# Substitutions in a nanobody against the flagellar protein FliT

The starting design was a 122-residue nanobody (VHH) that had no reliably modelled position on its target, the flagellar protein FliT from the Stutzerimonas stutzeri group. All structures here were modelled, and effects on binding were predicted from them rather than measured.

Target sequence: MAYRVFGEKMSLKKQAFAALAQKLRGALNAGEWDAVSSLDHECGTLVASLSDEDATDAGLRAEIDAMATLYEELQLTGRAERERLAAELTRLNQAKQVSRAYGSLG

Starting design: EVQLVESGGGLVQPGGSLRLSCAASGFRLGLYSSGWFRQAPGQEREFVAWISLLGSSTYYSDSAKGRFTISRDNAKNTVYLQMNSLKPEDTGVYFCAKAPVGSSYPTGGLSWGQGTQVTVSS

Here is the predicted structure of the unmutated complex.
């Protein structure tokens, strides 16, 4: 563990990205889409906090690249899940429309 | 769903200005390098401007230098192209693009928007 006070601020941004990536990975693996949505908001806030000074930190750039890779996986997995749910809702709506038509006639 | 949607194009007289916007949805644009290309009728797409992953570096084509400025607003998930001193040869469809993970400049595999028309004529 580094106990140098000077390095703690840069370490905190790296730790924040790493912690967020771990949480996003966990939520993705568990299929917890409400959690993914909340963590995406946190990611947006963290990305918005980046500055020109951050551009010189190779370790932070590596964490950002890892997060971007995770985001591509999240978008692909999330698209598949949204498509599955949309198909299920379509089937339920079709069954409901048929039931309503027959129920109305008798 | 991953999307890049350009807006802000239009008809403008020579010497005029336009500000193009590219709004990203389904992903965080600030995690990628991104920029603008353009295509005139019958021509290949040509590079216009590019902004690095963290925004520390910007790059411009010779024709854009001094007249165009790329910027990114990570909170709005949007990259912009401010175009000043527009000329008829700037006419074309302007496309937003993002690079794959880890790329500071496009080497291939770009993701593209649908484009916005810019027409400069008197």
């Amino acid at each position: 563990m580094a106990y140098r006070v000077f390095g703690e601020k840069m370490s905190l941004k790296k730790q924040a990205f790493a912690a967020l990536a771990q949480k996003l990975r966990g939520a993705l693996n568990a299929g917890e889409w409400d959690a993914v949505s909340s963590l995406d908001h946190e990611c947006g806030t963290l990305v918005a906090s980046l500055s020109d000074e951050d551009a010189t930190d190779a370790g932070l750039r590596a964490e950002i690249d890892a997060m971007a890779t995770l985001y591509e996986e999240l978008q692909l997995t999330g698209r598949a899940e949204r498509e599955r749910l949309a198909a299920e809702l379509t089937r339920l709506n079709q069954a409901k429309q048929v039931s309503r038509a027959y129920g109305s006639l008798g | 769903e991953v999307q890049l949607v350009e807006s802000g194009g239009g008809l403008v007289q020579p010497g005029g200005s336009l500000r193009l916007s590219c709004a990203a949805s389904g992903f965080r644009l600030g995690l990628y390098s991104s920029g603008w290309f353009r295509q005139a009728p019958g021509q290949e797409r040509e590079f216009v401007a590019w902004i690095s992953l963290l925004g520390s570096s910007t790059y411009y084509s010779d024709s854009a230098k001094g007249r165009f400025t790329i910027s990114r607003d990570n909170a709005k998930n949007t990259v912009y192209l401010q175009m000043n001193s527009l000329k008829p040869e700037d006419t074309g469809v302007y496309f937003c693009a993002k690079a794959p993970v880890g790329s500071s400049y496009p080497t291939g595999g770009l993701s593209w928007g649908q484009g916005t028309q810019v027409t400069v004529s008197s």

Numbering runs sequentially along each chain and follows no antibody scheme. Every substitution was made in the binder, on the best design so far.

## 1. Gly102 to His

Gly102 in CDR3, whose contacts were unknown, became histidine. Predicted affinity decreased relative to the starting design, and the pose remained uncertain. A side chain here may restrict a loop shape that glycine allows.

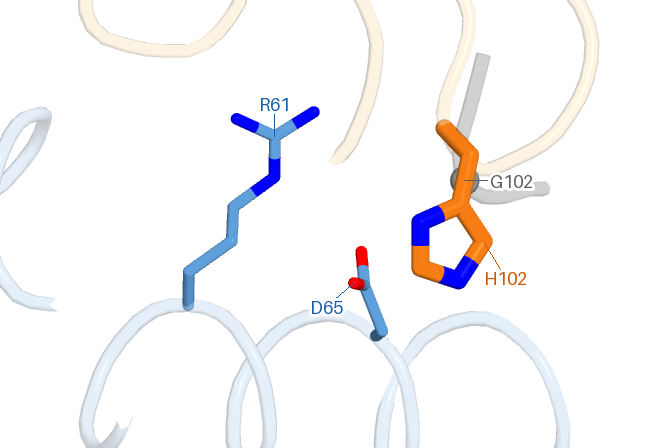
Gly102 to His, with the old residue in gray, the new one in orange, and target Arg61 and Asp65 in blue. The close-ups each come from a single predicted structure, whose polar contacts are dashed; only those that persist from model to model count as bonds in the text.

## 2. Leu54 to Ile

Leu54 in CDR2 was exchanged for its isomer, isoleucine. The variant showed essentially unchanged predicted binding, so leucine stayed. Moving the side chain's branch point did not settle the pose.

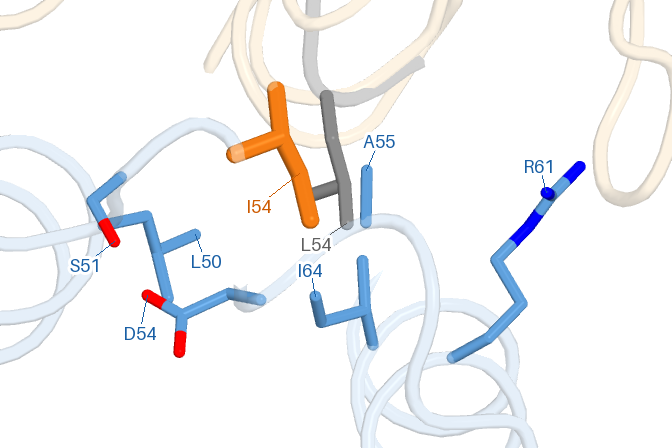
Leu54 to Ile, with target Leu50, Ser51, Asp54, Ala55, Arg61 and Ile64.

## 3. Leu31 to Met

Leu31 in CDR1 became methionine, which is unbranched and more flexible. Judged against the starting design, the variant's predicted hold was looser. No dependable contacts emerged to explain why.

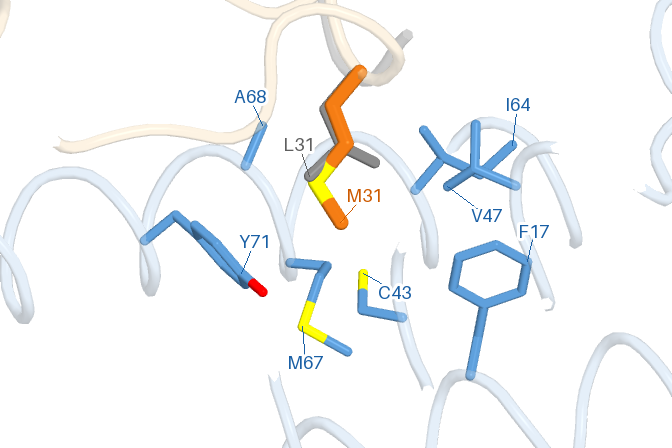
Leu31 to Met, with target residues including Val47, Met67, Ala68 and Tyr71.

## 4. Leu31 to Val

The same leucine was shortened to valine. This variant was predicted to associate less readily, and its placement was unresolved. Since methionine also lost ground, the position may need leucine's shape as well as its hydrophobicity.

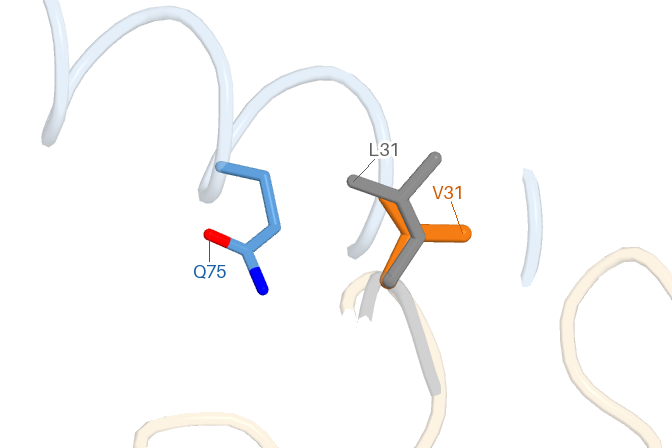
Leu31 to Val, with the old binder laid onto the new pose and target Gln75 drawn.

## 5. Val101 to Met

Val101 in CDR3 was replaced by the longer methionine. Computed affinity fell below that of the starting design. Without a trustworthy pose, the loss could not be traced to any contact.

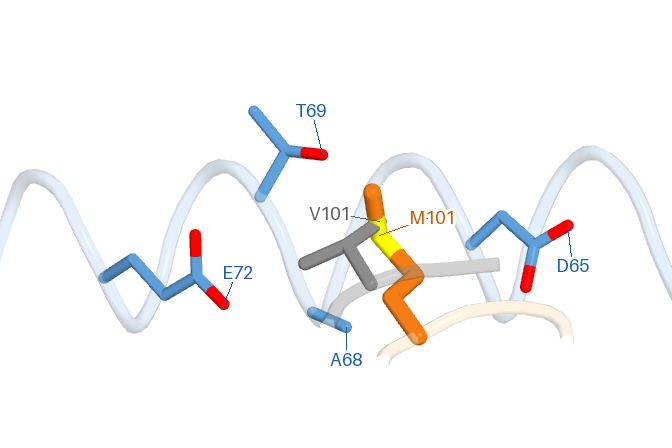
Val101 to Met, with target Asp65, Ala68, Thr69 and Glu72.

## 6. Gly55 to His

Gly55 in CDR2 became histidine. Predicted binding was about the same, and glycine was retained. The loop appeared to tolerate a ring here, although the binder's position stayed in doubt.

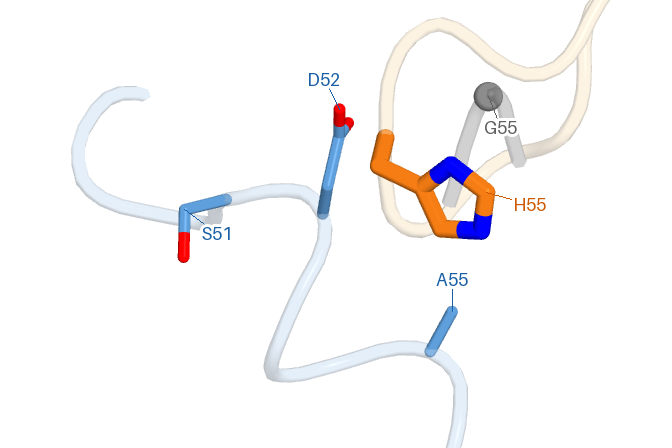
Gly55 to His, with target Ser51, Asp52 and Ala55.

## 7. Tyr32 to Lys and Val101 to Leu

Tyr32 in CDR1 became a positively charged lysine, while Val101 grew to leucine. The modelled hold on FliT was looser than the starting design's. The pose was unreliable, and the effects of the two substitutions could not be separated.

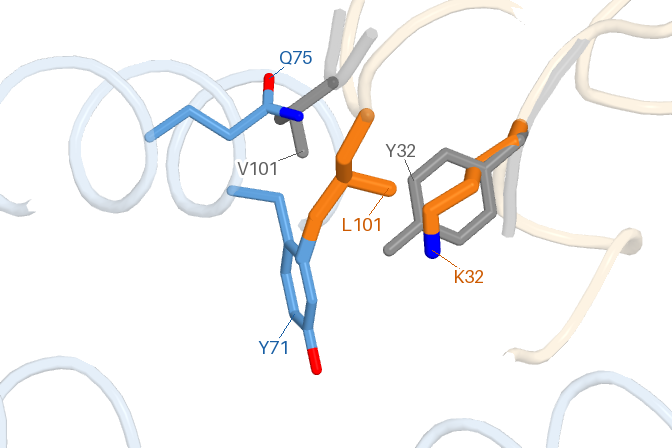
Tyr32 to Lys and Val101 to Leu, with the old binder laid onto the new pose and target Tyr71 and Gln75 drawn.

## 8. Tyr32 to Asn

Tyr32 alone was changed to the small, polar asparagine. The variant was expected to associate less readily than the starting design. Losing the aromatic ring may have mattered, though there was no settled interface to check this against.

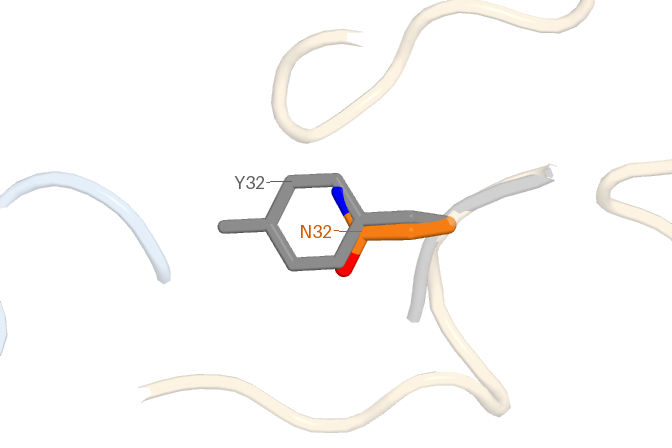
Tyr32 to Asn, with the old binder laid onto the new pose and no target residue near enough to draw.

## 9. Val101 to Asp

Val101 became aspartate, putting a negative charge in CDR3. Predicted affinity decreased, again without a clear pose. The position may prefer a compact, nonpolar residue, which would also fit the methionine result.

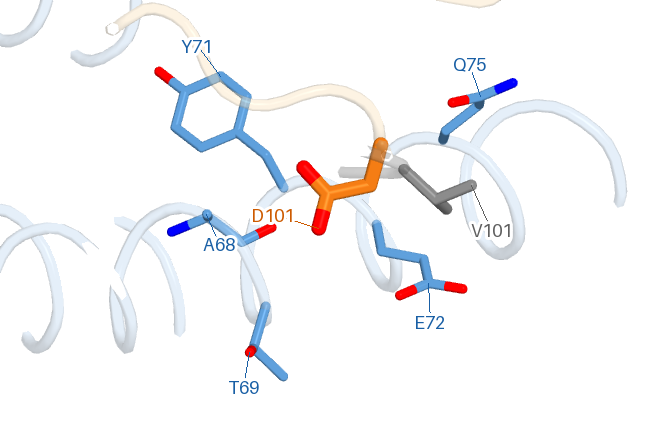
Val101 to Asp, with the old binder laid onto the new pose and target Ala68, Thr69, Tyr71, Glu72 and Gln75 drawn.

## 10. Gly55 to Leu

Gly55 was replaced by the hydrophobic leucine. The variant showed reduced predicted binding, leaving the starting design in place. The uncertain contacts did not explain why leucine fared worse than histidine.

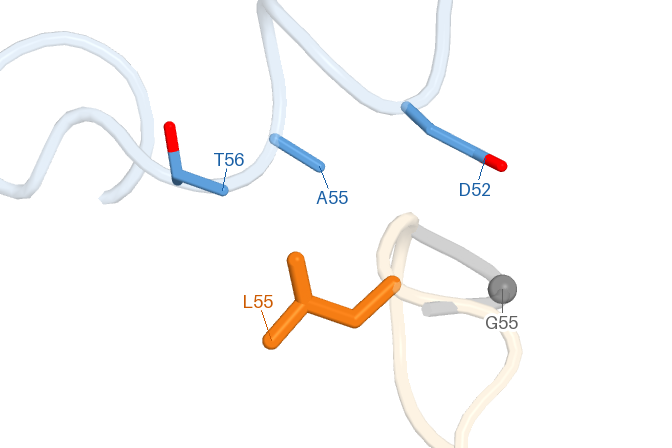
Gly55 to Leu, with target Asp52, Ala55 and Thr56.

## 11. Arg28 to His and Tyr32 to Phe

Two CDR1 residues without established contacts changed together, Arg28 to His and Tyr32 to Phe. Judged against the starting design, the predicted hold was firmer, and this became the best design so far.

The binder now had a well-defined position on FliT's helices. His28 hydrogen-bonded to the backbone of target Asp40 and Gly44 and to the side chains of Asp40 and Tyr71, while nestling against Cys43, Gly44, Val47 and Tyr71. Phe32 rested on target Ala68 and Glu72. Histidine's flat, polar ring probably suited the space over target Gly44, where the lack of a side chain exposes the helix backbone. This design alone could not divide the credit between the substitutions.

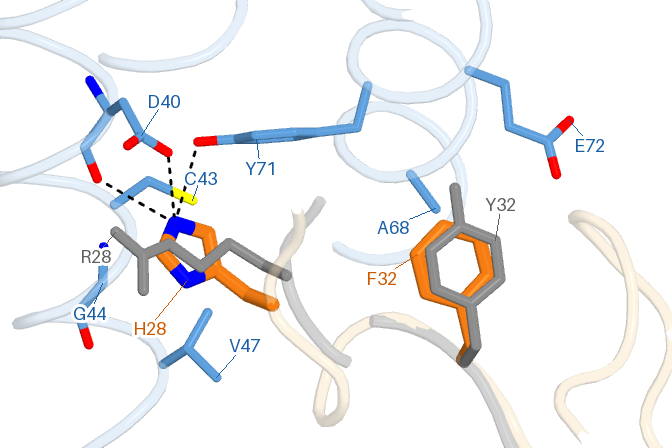
Arg28 to His and Tyr32 to Phe, with target Asp40, Cys43, Gly44, Val47, Ala68, Tyr71 and Glu72.

## 12. Leu54 to Val

Binder Leu54, which lay against target Leu50, Asp54, Ala55 and Ile64, was shortened to valine. The variant was predicted to associate more readily than the best design so far and replaced it.

Val54 touched only target Ala55, while binder Val101 gained packing against target Asp65. The smaller side chain may have let the binder seat better overall. That would fit the neutral result for isoleucine, which is as large as leucine, although it was tried in a different background.

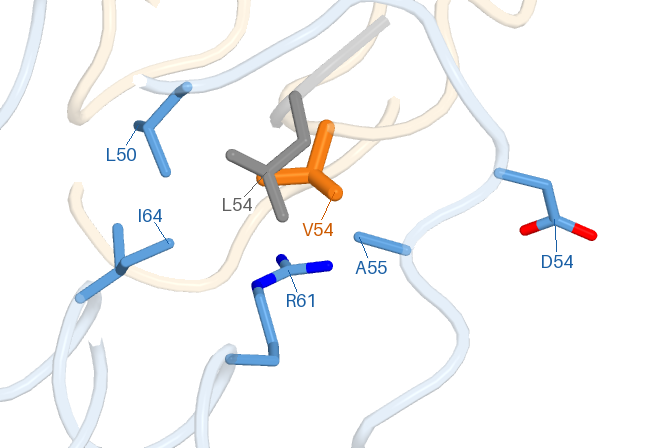
Leu54 to Val, with target Leu50, Asp54, Ala55, Arg61 and Ile64.

## 13. Phe27 to Leu and Gly30 to Leu

In CDR1, Phe27 only grazed target Tyr71, and Gly30 brushed target Val47 and Leu50. Both became leucine. Predicted affinity decreased sharply, and the pair was dropped.

The binder could no longer be placed reliably. Leucine at 30 may have crowded the interface, or Phe27 may have been supporting the loop from within, but neither substitution was tested alone.

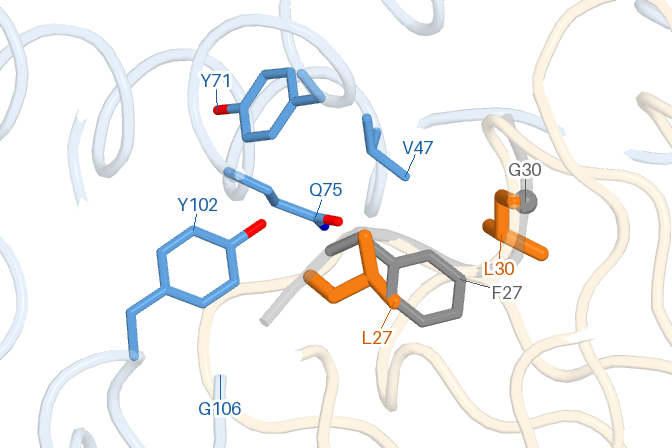
Phe27 to Leu and Gly30 to Leu, with target Val47, Tyr71, Gln75, Tyr102 and Gly106.

## 14. Phe32 to Arg and Pro100 to Leu

Phe32, resting on target Ala68 and Glu72, became arginine, and Pro100 in CDR3, in faint contact with Glu72, became leucine. The variant showed greatly reduced predicted binding and was set aside.

The defined pose disappeared, even though arginine might in principle pair with that glutamate. Lost aromatic packing, a less rigid CDR3, or both could have been responsible.

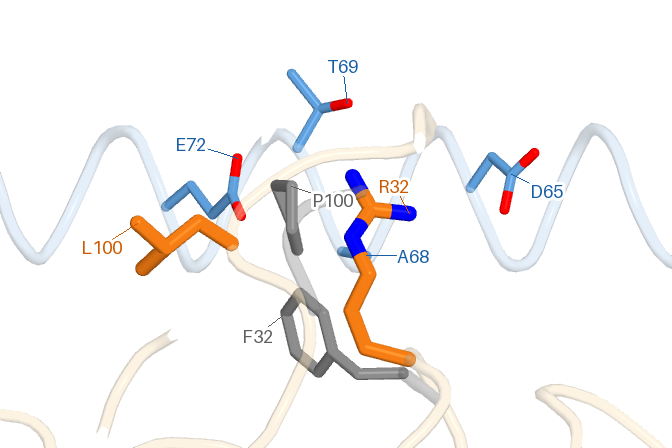
Phe32 to Arg and Pro100 to Leu, laid onto the earlier design's pose, with target Asp65, Ala68, Thr69 and Glu72.

## 15. His28 to Arg

His28, with its hydrogen bonds to target Asp40, Gly44 and Tyr71, was returned to arginine. The predicted hold was far looser than that of the best design so far, so histidine stayed.

The pose became uncertain despite Phe32 and Val54 still being present. This reversal showed that His28 mattered in its own right. Arginine is probably too long to reproduce its close fit against the helix.

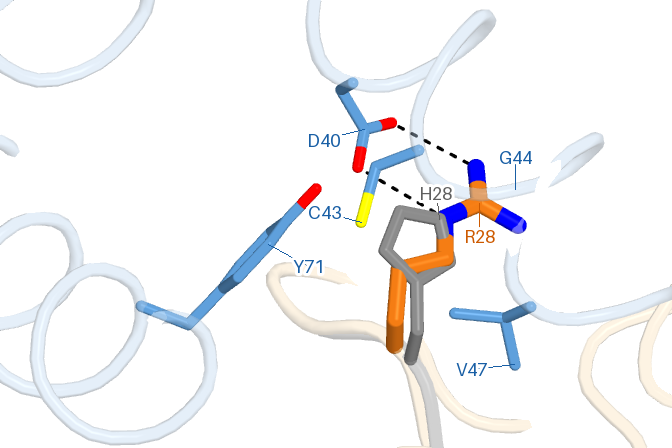
His28 to Arg, with target Asp40, Cys43, Gly44, Val47 and Tyr71.

## 16. Ser57 to Glu

Ser57 in CDR2, which made no consistent contact with FliT, became glutamate. The variant was expected to associate about as readily as the best design so far, and serine was kept. Glu57 found no lasting partner either, which likely explains why the charge mattered little.

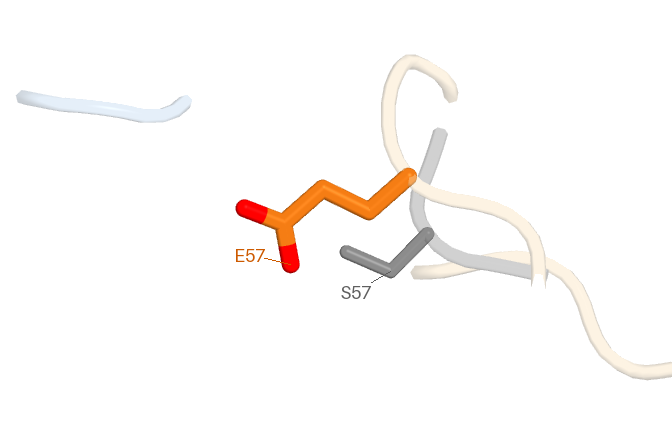
Ser57 to Glu, with no target residue near enough to draw.

## 17. Leu53 to Ile

Leu53 in CDR2, which leaned on target Arg61 and Ile64, became isoleucine. Predicted affinity increased, making this the best design so far.

Ile53 kept only the Arg61 contact, but hydrogen bonds appeared elsewhere. They joined the backbone of binder Ser56 to target Asp52, framework Asn74 to the backbone of target Val47, and the backbone of binder Gly102 to target Arg61. Branching closer to the main chain may have adjusted the fit enough to bring these groups together.

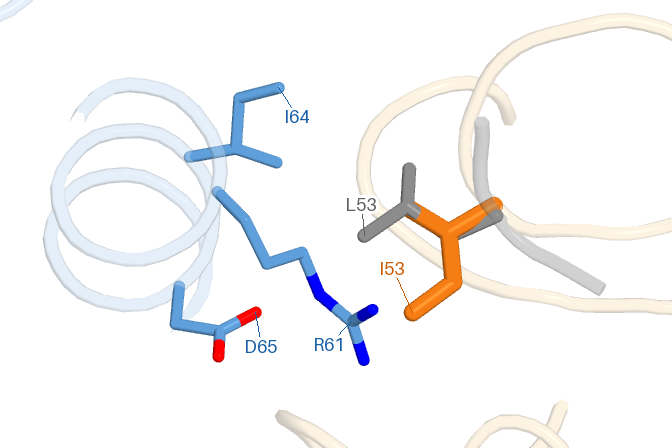
Leu53 to Ile, with target Arg61, Ile64 and Asp65.

## 18. Gly102 to Ser

Gly102, whose backbone bonded to target Arg61, became serine. The variant showed much weaker predicted binding, and glycine was retained.

The backbone of Ser102 bonded to target Asp65 instead, and the hydrogen bonds from binder Ser56 and Asn74 were lost. Since histidine had also been unfavorable here, the loop may depend on glycine's conformational freedom, with even a small side chain disturbing distant contacts.

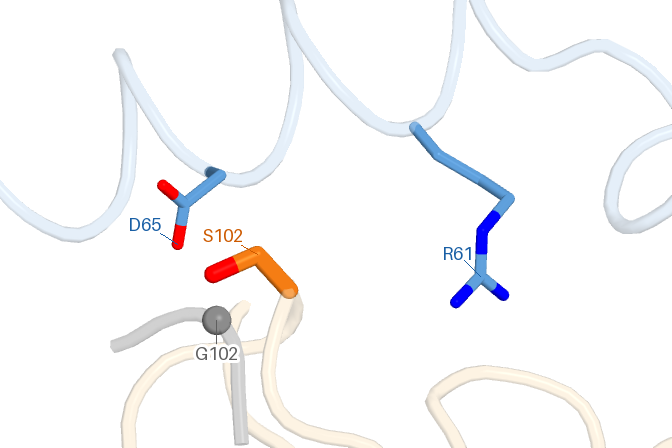
Gly102 to Ser, with target Arg61 and Asp65.

## 19. Val101 to Pro

Val101, in contact with target Asp65, Ala68 and Glu72, became proline. Judged against the best design so far, the predicted hold was firmer, and the substitution was kept.

Pro101 still met target Ala68 and Glu72 but traded Asp65 for Thr69. Its compact, nonpolar ring may have fitted the helix surface while stiffening CDR3, a combination that methionine, leucine and aspartate would not offer.

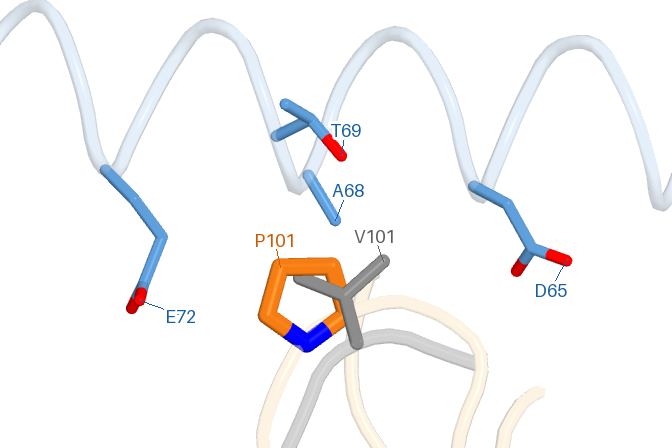
Val101 to Pro, with target Asp65, Ala68, Thr69 and Glu72.

## The final design

Design 19 was the best overall, with a confidently modelled interface and far better predicted binding than the start. It carried Arg28 to His, Tyr32 to Phe, Leu53 to Ile, Leu54 to Val and Val101 to Pro.

Final sequence: EVQLVESGGGLVQPGGSLRLSCAASGFHLGLFSSGWFRQAPGQEREFVAWISIVGSSTYYSDSAKGRFTISRDNAKNTVYLQMNSLKPEDTGVYFCAKAPPGSSYPTGGLSWGQGTQVTVSS

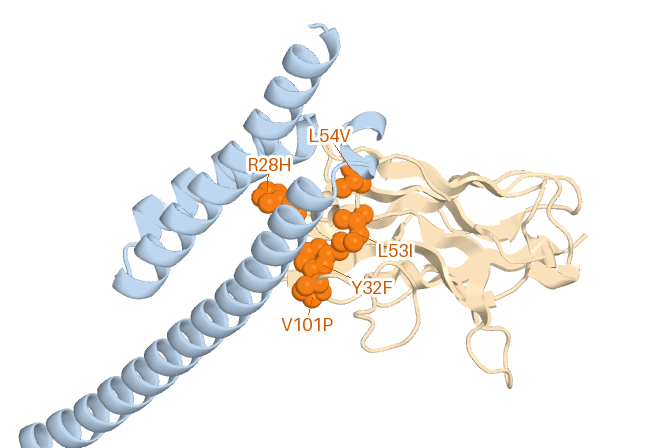
The whole final complex, with FliT in pale blue, the binder in pale orange and the side chains that differ from the start as orange spheres.

## What FliT wants from a binder

The predictions favored a CDR1 anchored by His28, whose ring combined packing with hydrogen bonds to target Asp40, Gly44 and Tyr71. Beside it they favored leucine at 31, lying against target Val47, Met67, Ala68 and Tyr71, and an aromatic ring at 32 over Ala68 and Glu72. Phenylalanine was never compared with tyrosine on its own.

The other loops did best with compact, nonpolar residues: Ile53 on target Arg61, Val54 on target Leu50, Asp54 and Ala55, and Pro101 on target Ala68, Thr69 and Glu72, followed by glycine at binder position 102. In the final model, binder Glu1 and Lys98 also formed salt bridges with target Arg82 and Glu72, respectively, and binder Ser56 and Ser104 hydrogen-bonded to target Asp52 and Arg61. Framework Val2 and Asn74 touched target Gln75 and Val47. These supporting positions were never varied.

The predictions argued against arginine at 28, methionine or valine at 31, asparagine at 32, leucine at 55, methionine or aspartate at 101, and serine or histidine at 102. The paired substitutions at 27 and 30, and at 32 and 100, were especially costly. Overall, they favored close-fitting side chains that preserved the surrounding hydrogen bonds over added bulk or charge.